# Nanobody variants against a Bradyrhizobium DUF3253 domain-containing protein

Target, a DUF3253 domain-containing protein from Bradyrhizobium: MTNETPGEAPTFDSTLRWDEVELPSPIAESDLDDVLFSVMQPQWRKTAMILVKADERCRERSWPIGLAVLAARVQALAEAGRIDHQGELRYWRFSEVRLKP

Starting binder, a nanobody (VHH): EVQLVESGGGLVQAGGSLRLSCAASGFTVSDYIMYWYRQAPGKQRVVVASIYGPDDTDYSNSVKGRFTISRDNAKNTVYLQMNSLKPEDTAVYYCARADLSDDDVSLHWGQGTQVTVSS

The two are predicted to dock like this:
């Protein structure tokens, strides 16, 4: 569900799914998971913040991984029960994630 | 129209403190990830701190424990409290709003405020 007002808070409505992603060699799925877990915490964080911080980590490593790919991986981790989530994850400003205890 | 106006910079002796303000208009600061960056003479702009909620903040290692980012939603303003200032903190400090797209983070910048820390 998109919630957008011109000139105000942007919304982001990515529909990319993990099974549609081809990671560039030599980046493995586990490498991306390590980055994502490194920016998560036991307390809730907004999905948008997780994605921005993961993007920063990818840029530090010169990995050409965009926000939509990172969001798709977060969705896959949540569906697999490897992280907790609340709200609709594809709406990055309106959902949160955390590490499982 | 989106505007970010920084203030509070100046000359201060090492060990001193300054508080920077970033007054925002044209959007609500609590809806966005807000940043402070700095650019030292001859260097690239680098992140100093970010905030997305009252308990959702991050800092660069060089400023952790000395700088605090905060915001006042009623005033639509983001702050950077800078304590224990060092000459290495001398830079132009920029407030920025993160705009997210499918592939990238782009930043809407303020004009910057000069901070000079003398030894």
């Amino acid at each position: 569900m998109t919630n957008e007002t011109p000139g105000e808070a942007p919304t982001f409505d990515s529909t990319l799914r993990w099974d549609e992603v081809e990671l560039p060699s030599p980046i493995a799925e586990s490498d991306l998971d390590d980055v994502l877990f490194s920016v998560m915490q036991p307390q809730w964080r907004k999905t948008a913040m997780i994605l921005v911080k993961a993007d920063e980590r990818c840029r530090e490593r010169s990995w050409p991984i965009g926000l939509a790919v990172l969001a798709a991986r977060v969705q896959a981790l949540a569906e697999a029960g490897r992280i907790d989530h609340q709200g609709e994850l594809r709406y990055w400003r309106f959902s949160e994630v955390r590490l499982k205890p | 129209e989106v505007q970010l106006v920084e203030s509070g910079g100046g000359l201060v002796q090492a060990g001193g403190s300054l508080r920077l303000s970033c007054a925002a208009s044209g959007f609500t600061v609590s809806d966005y990830i807000m940043y402070w960056y700095r650019q030292a003479p001859g260097k690239q702009r680098v992140v100093v701190a970010s905030i997305y909620g009252p308990d959702d903040t991050d800092y660069s290692n060089s400023v952790k424990g000395r700088f605090t980012i905060s915001r006042d939603n009623a005033k639509n303003t983001v702050y950077l409290q800078m304590n224990s200032l060092k000459p290495e903190d001398t830079a132009v400090y920029y407030c920025a709003r993160a705009d997210l797209s499918d592939d990238d983070v782009s930043l809407h910048w303020g004009q910057g405020t000069q901070v000079t820390v003398s030894s």

Numbering is sequential along each chain and follows no antibody scheme. All structures, and the binding outcomes drawn from them, are computed rather than measured.

The target site has a hydrophobic patch of Ala48, Met49, Val52, Leu67 and Trp92, bordered by basic Arg45, Lys46, Lys53 and Arg93 and acidic Asp55 and Glu56. The starting binder covers the patch with Ile33, Tyr52 and Leu100, and meets the basic edge with Asp56 and Asp58. Each step changes the incumbent, the best design so far, and is compared with it.

## 1. D58G

The D58G variant, modelled with the target, is seemingly a far weaker binder. Asp58 in CDR2 forms salt bridges with target Arg45 and Lys53, which glycine cannot make. Their loss is a likely cause, although the variant has no reliable pose to inspect.

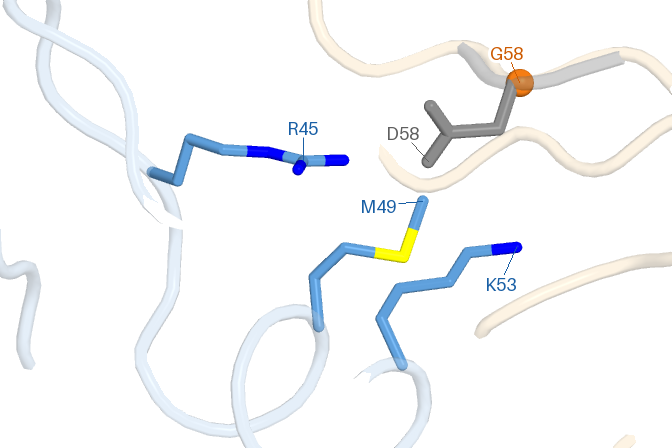
D58G overlaid on the incumbent's pose, with the old side chain gray, the new residue orange, and target Arg45, Met49 and Lys53 blue. Only one of the repeated predictions is pictured each time, with dashes for its possible hydrogen bonds; the discussion ignores those that don't recur across predictions.

## 2. Y52E and L100M

Judged against the incumbent, Y52E with L100M confers greatly diminished predicted binding. Tyr52 in CDR2 rests against target Lys46, Ala48 and Met49 and hydrogen-bonds to Arg93, while Leu100 in CDR3 covers much of the hydrophobic patch. The variant cannot be placed with confidence, and the effects of the two changes cannot be separated.

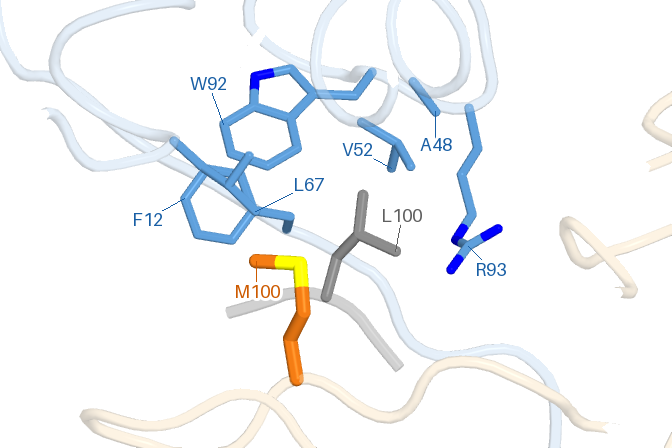
L100M overlaid on the incumbent's pose, near target Ala48, Val52, Leu67 and Trp92.

## 3. D102P

The computed verdict on D102P is improved binding. Asp102 in CDR3 touches target Phe12 and forms backbone-to-backbone hydrogen bonds with Leu67 and Ala68. Proline gives up Phe12 but keeps those bonds, and binder Tyr52 gains packing against target Arg93. The proline ring may hold the loop in a shape suited to the backbone pairing. D102P is carried forward.

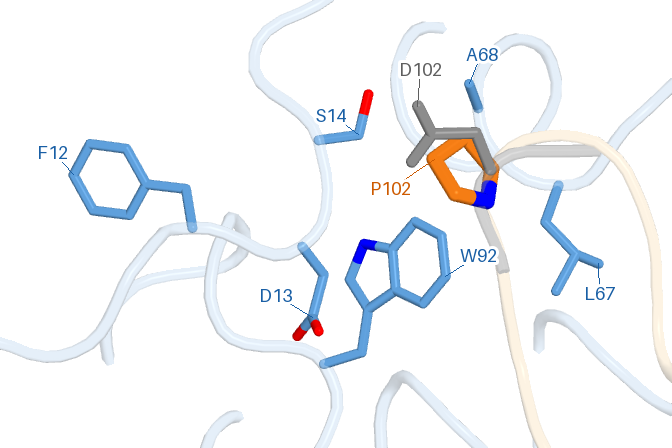
D102P beside target Phe12, Leu67, Ala68 and Trp92.

## 4. D31W and S50I

Relative to the incumbent, D31W with S50I is predicted to disfavor complex formation. Trp31 in CDR1 retains a backbone hydrogen bond to target Arg93 and adds contact with Met1 and Phe94. In CDR2, Ile50 loses serine's hydrogen bond to target Lys53 and finds no lasting partner. Binder Ile33, Tyr35 and Tyr52 also lose contacts with target Met49, Glu56 and Lys46, respectively. These losses may outweigh the new packing, but neither change is isolated.

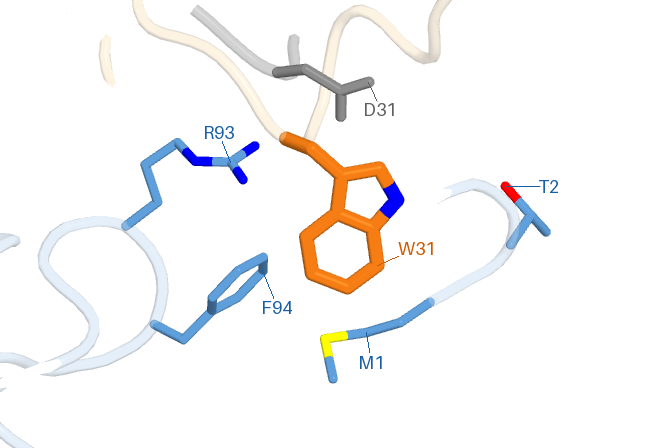
D31W beside target Met1, Arg93 and Phe94.

## 5. D58R

D58R renders the modelled binder far less sticky toward the target. The incumbent's Asp58 pairs with target Lys53, and arginine would bring a positive charge to this basic edge. No dependable pose emerges, but together with D58G the result suggests a need for an acid here.

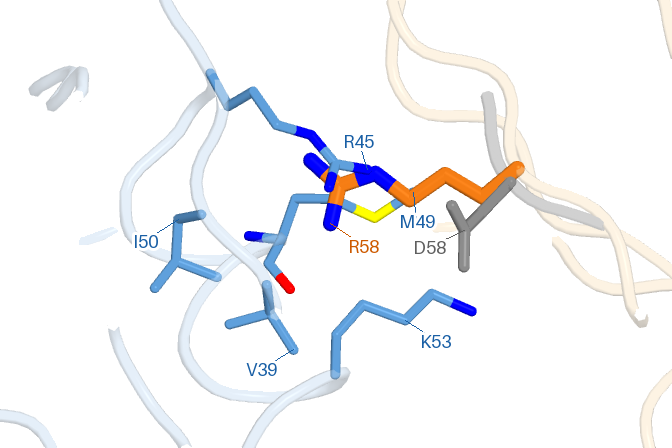
D58R overlaid on the incumbent's pose, near target Arg45, Met49 and Lys53.

## 6. S50W

As a result of S50W, predicted affinity is lost. Tryptophan trades serine's hydrogen bond to target Lys53 for one to Glu56 and lies against Met49 and Glu56. Binder Asp55 and Asp56 also gain contacts with target Arg45. Added contact is not enough: as step 4 hints, a small polar residue may suit position 50 better.

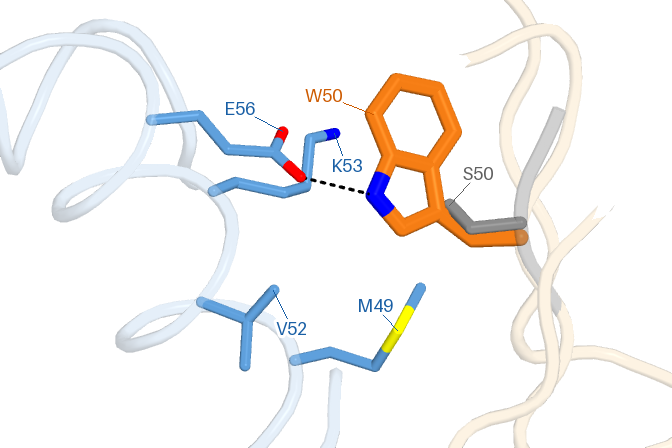
S50W beside target Met49, Val52, Lys53 and Glu56.

## 7. Y52W and D99P

Modelled with the target, the variant carrying Y52W and D99P appears to be a far weaker binder. The incumbent's Tyr52 leans on target Lys46 and Arg93, while Asp99 in CDR3 has no consistent contact. The larger ring may fit poorly, or proline may distort the loop; without a trustworthy pose, the cause stays open.

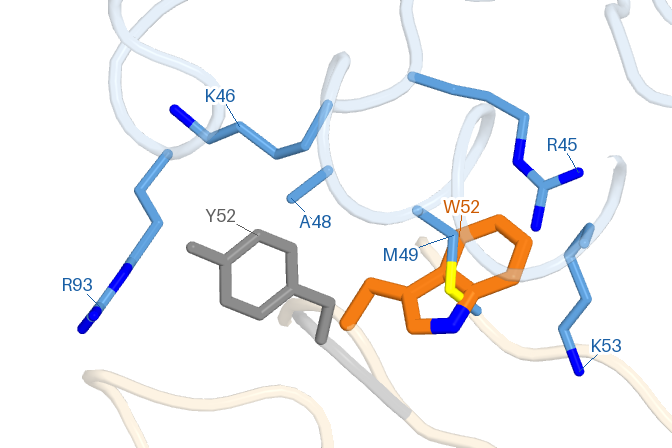
Y52W overlaid on the incumbent's pose, near target Lys46, Met49 and Arg93.

## 8. L100M

Against the incumbent, L100M confers diminished predicted binding. Methionine reaches the same target residues as leucine (Ala48, Val52, Leu67 and Trp92), so the contacts do not explain the loss. Branched leucine may fit more snugly and lose less flexibility on binding.

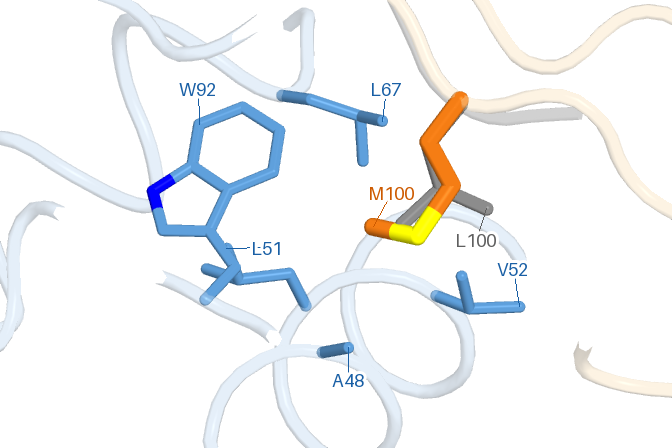
L100M beside target Ala48, Val52, Leu67 and Trp92.

## 9. Y35D and L100F

The computed verdict on Y35D with L100F is sharply reduced binding. Tyr35 in CDR1 hydrogen-bonds to target Glu56, which aspartate could repel, and phenylalanine could crowd the patch that binder Leu100 occupies. Either may contribute, but the variant yields no reliable pose.

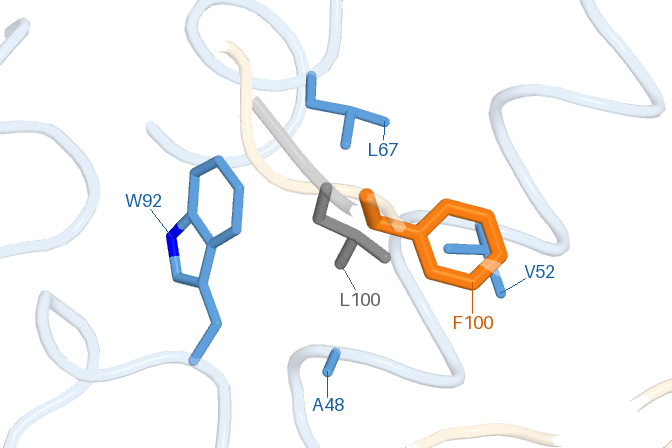
L100F overlaid on the incumbent's pose, near target Ala48, Val52, Leu67 and Trp92.

## 10. I33M

Relative to the incumbent, I33M is expected to disfavor complex formation. Ile33 in CDR1 sits against target Ala48, Met49 and Val52, and methionine keeps only the last two. Binder Ser50 loses its hydrogen bond to target Lys53, while binder Tyr52 and Asp58 lose packing against target Arg93 and Lys53. The change appears to unsettle neighboring CDR2.

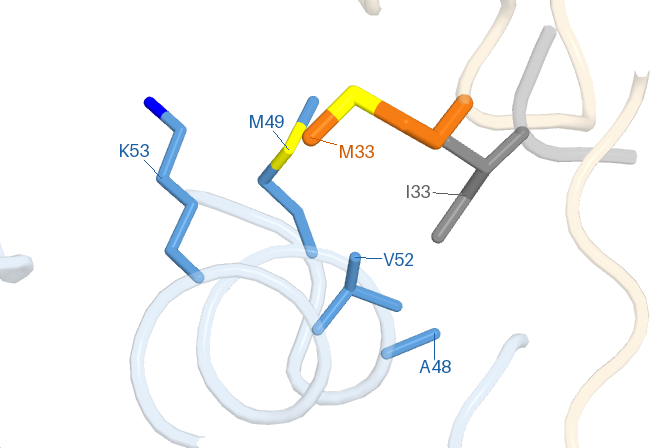
I33M beside target Ala48, Met49, Val52 and Lys53.

## 11. I33F

I33F makes the binder far less sticky in the prediction. Phenylalanine retains isoleucine's contacts with target Ala48, Met49 and Val52, but binder Leu100 loses touch with target Ala48. Taken with I33M, this suggests that position 33 needs a compact, branched shape as well as hydrophobicity.

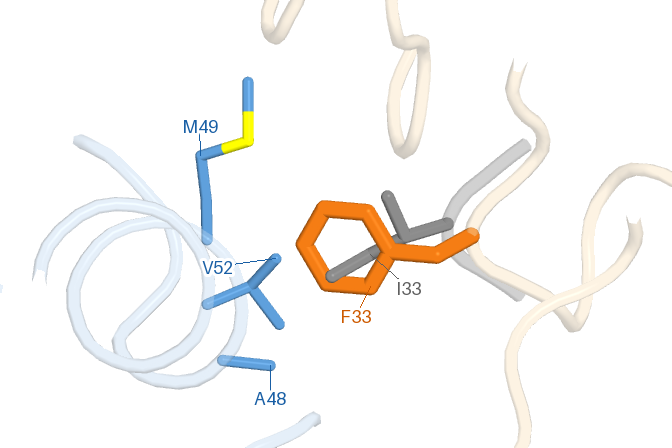
I33F beside target Ala48, Met49 and Val52.

## 12. G53K

As a result of G53K, substantial predicted affinity is gained. Gly53 in CDR2 has no stable target contact, and the new lysine lies near target Arg93, a like charge. Binder Tyr35 gains packing against target Val52, while binder Tyr52 loses it against target Arg93. These contacts do not account for so large a gain. G53K joins D102P in the incumbent.

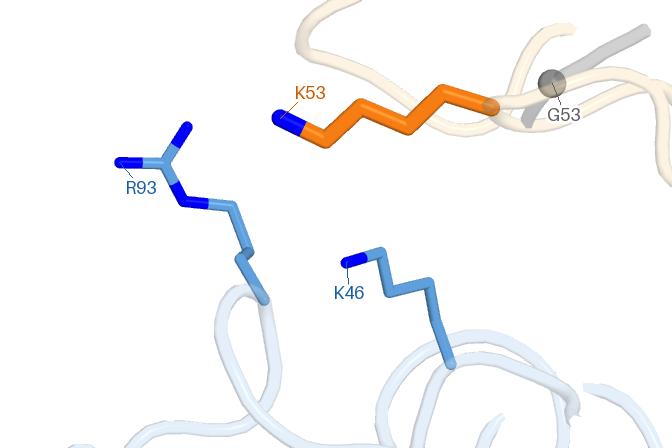
G53K beside target Lys46 and Arg93.

## 13. D58E and D104G

The variant with D58E and D104G, modelled in complex, is seemingly a stronger binder. The incumbent's Asp58 forms a salt bridge with target Arg45 and only rests against Lys53, whereas the longer glutamate bridges to both. In CDR3, Gly104 gives up aspartate's salt bridge with target Arg59 and just grazes Leu67. Better reach at position 58 is a plausible reason, though either change could be responsible. Both are carried forward.

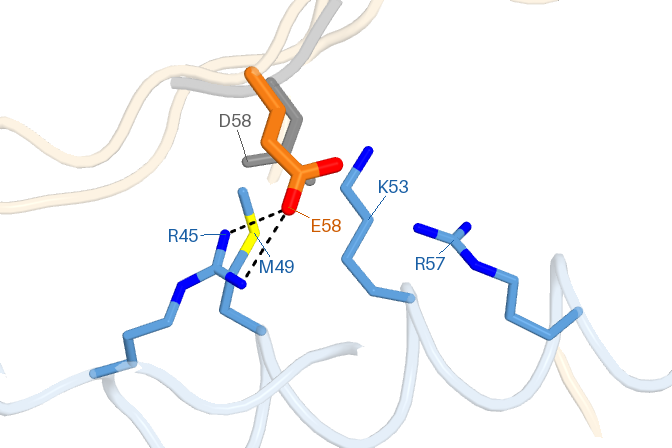
D58E beside target Arg45, Met49, Lys53 and Arg57.

## 14. Y52F and E58W

Judged against the incumbent, Y52F with E58W confers greatly diminished predicted binding. Binder Phe52 keeps contact with target Lys46 and Met49 but exchanges Ala48 for Arg93. Binder Trp58 still touches target Lys53 but forms neither salt bridge, and binder Val105 leaves target Asp55. The result fits the earlier removals of the acid, although Y52F may contribute.

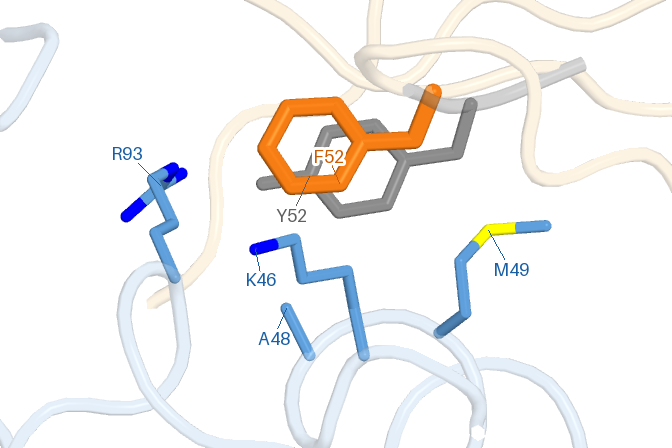
Y52F beside target Lys46, Ala48, Met49 and Arg93.

## 15. E58D and P102G

The computed verdict on E58D with P102G is much reduced binding. Binder Asp58 loses both of glutamate's salt bridges and scarcely reaches target Lys53, which pairs with binder Asp56 instead. Binder Ile33, Ser50 and Asp56 lose contacts with target Ala48, Lys53 and Met49, respectively. Gly102 keeps the backbone bonds to target Leu67 and Ala68 but may loosen CDR3. Earlier incumbents tolerate Asp58, so the shorter acid may not be the whole explanation.

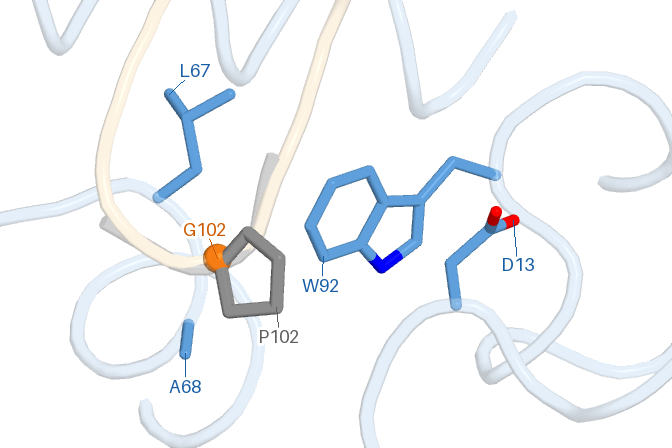
P102G beside target Asp13, Leu67, Ala68 and Trp92.

## 16. D31E

Relative to the incumbent, D31E is predicted to leave complex formation essentially unaffected. Binder Asp31 only brushes target Arg93, whereas glutamate forms a salt bridge with it. The cost of desolvating and ordering the pair may cancel the attraction. The incumbent stays.

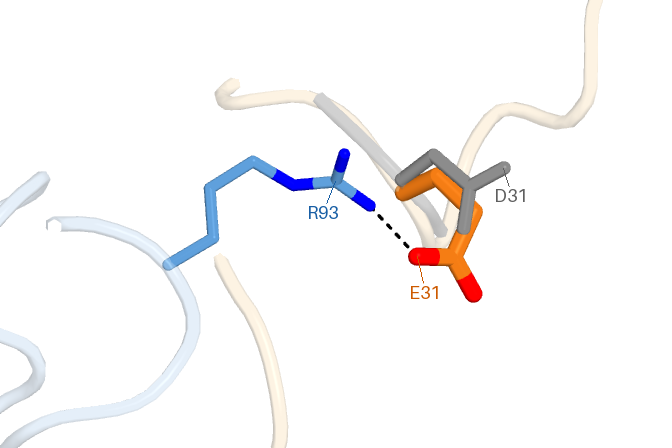
D31E beside target Arg93.

## 17. D103K

D103K leaves the modelled binder about as sticky as before. Both aspartate and lysine at this CDR3 position merely skim target Gly66 and Leu67, which probably explains why reversing the charge matters little. The change is not kept.

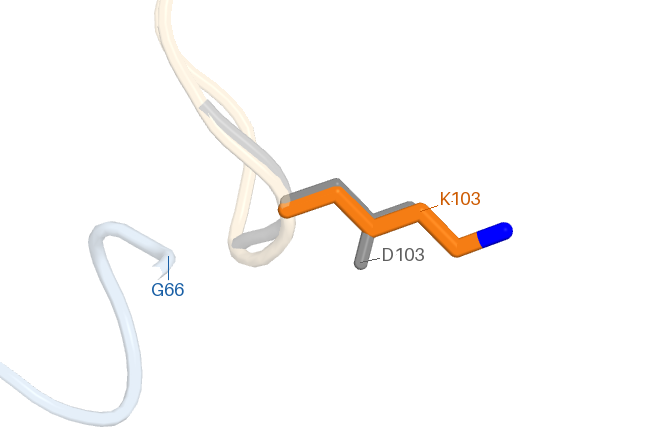
D103K beside target Gly66.

## The final design and what the predictions favor

The best design carries G53K, D58E, D102P and D104G. It has a confidently modelled interface and is predicted to bind far better than the start.

Final sequence: EVQLVESGGGLVQAGGSLRLSCAASGFTVSDYIMYWYRQAPGKQRVVVASIYKPDDTEYSNSVKGRFTISRDNAKNTVYLQMNSLKPEDTAVYYCARADLSPDGVSLHWGQGTQVTVSS

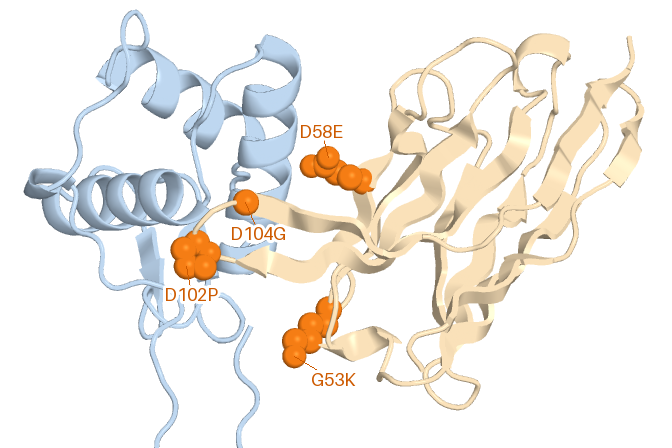
The final complex, with the target pale blue, the binder pale orange and side chains that differ from the start as orange spheres.

On the target's hydrophobic patch, the predictions favor branched aliphatic side chains at binder Ile33 and Leu100, flanked by Tyr52. At the basic edge they favor an acid at position 58, where glutamate reaches target Arg45 and Lys53, supported by binder Asp56. The hydroxyls of binder Tyr35 and Ser50 suit target Glu56 and Lys53, although Tyr35 and Tyr52 are only ever changed alongside other residues. Proline is favored at binder position 102, whose backbone pairs with target Leu67 and Ala68, and lysine at binder position 53, for reasons that remain unclear.

The predictions disfavor removing the acid at binder position 58, adding bulk at 50, and placing methionine at 33 or 100 or phenylalanine at 33. They give little reward for a new salt bridge at 31 or a reversed charge at 103.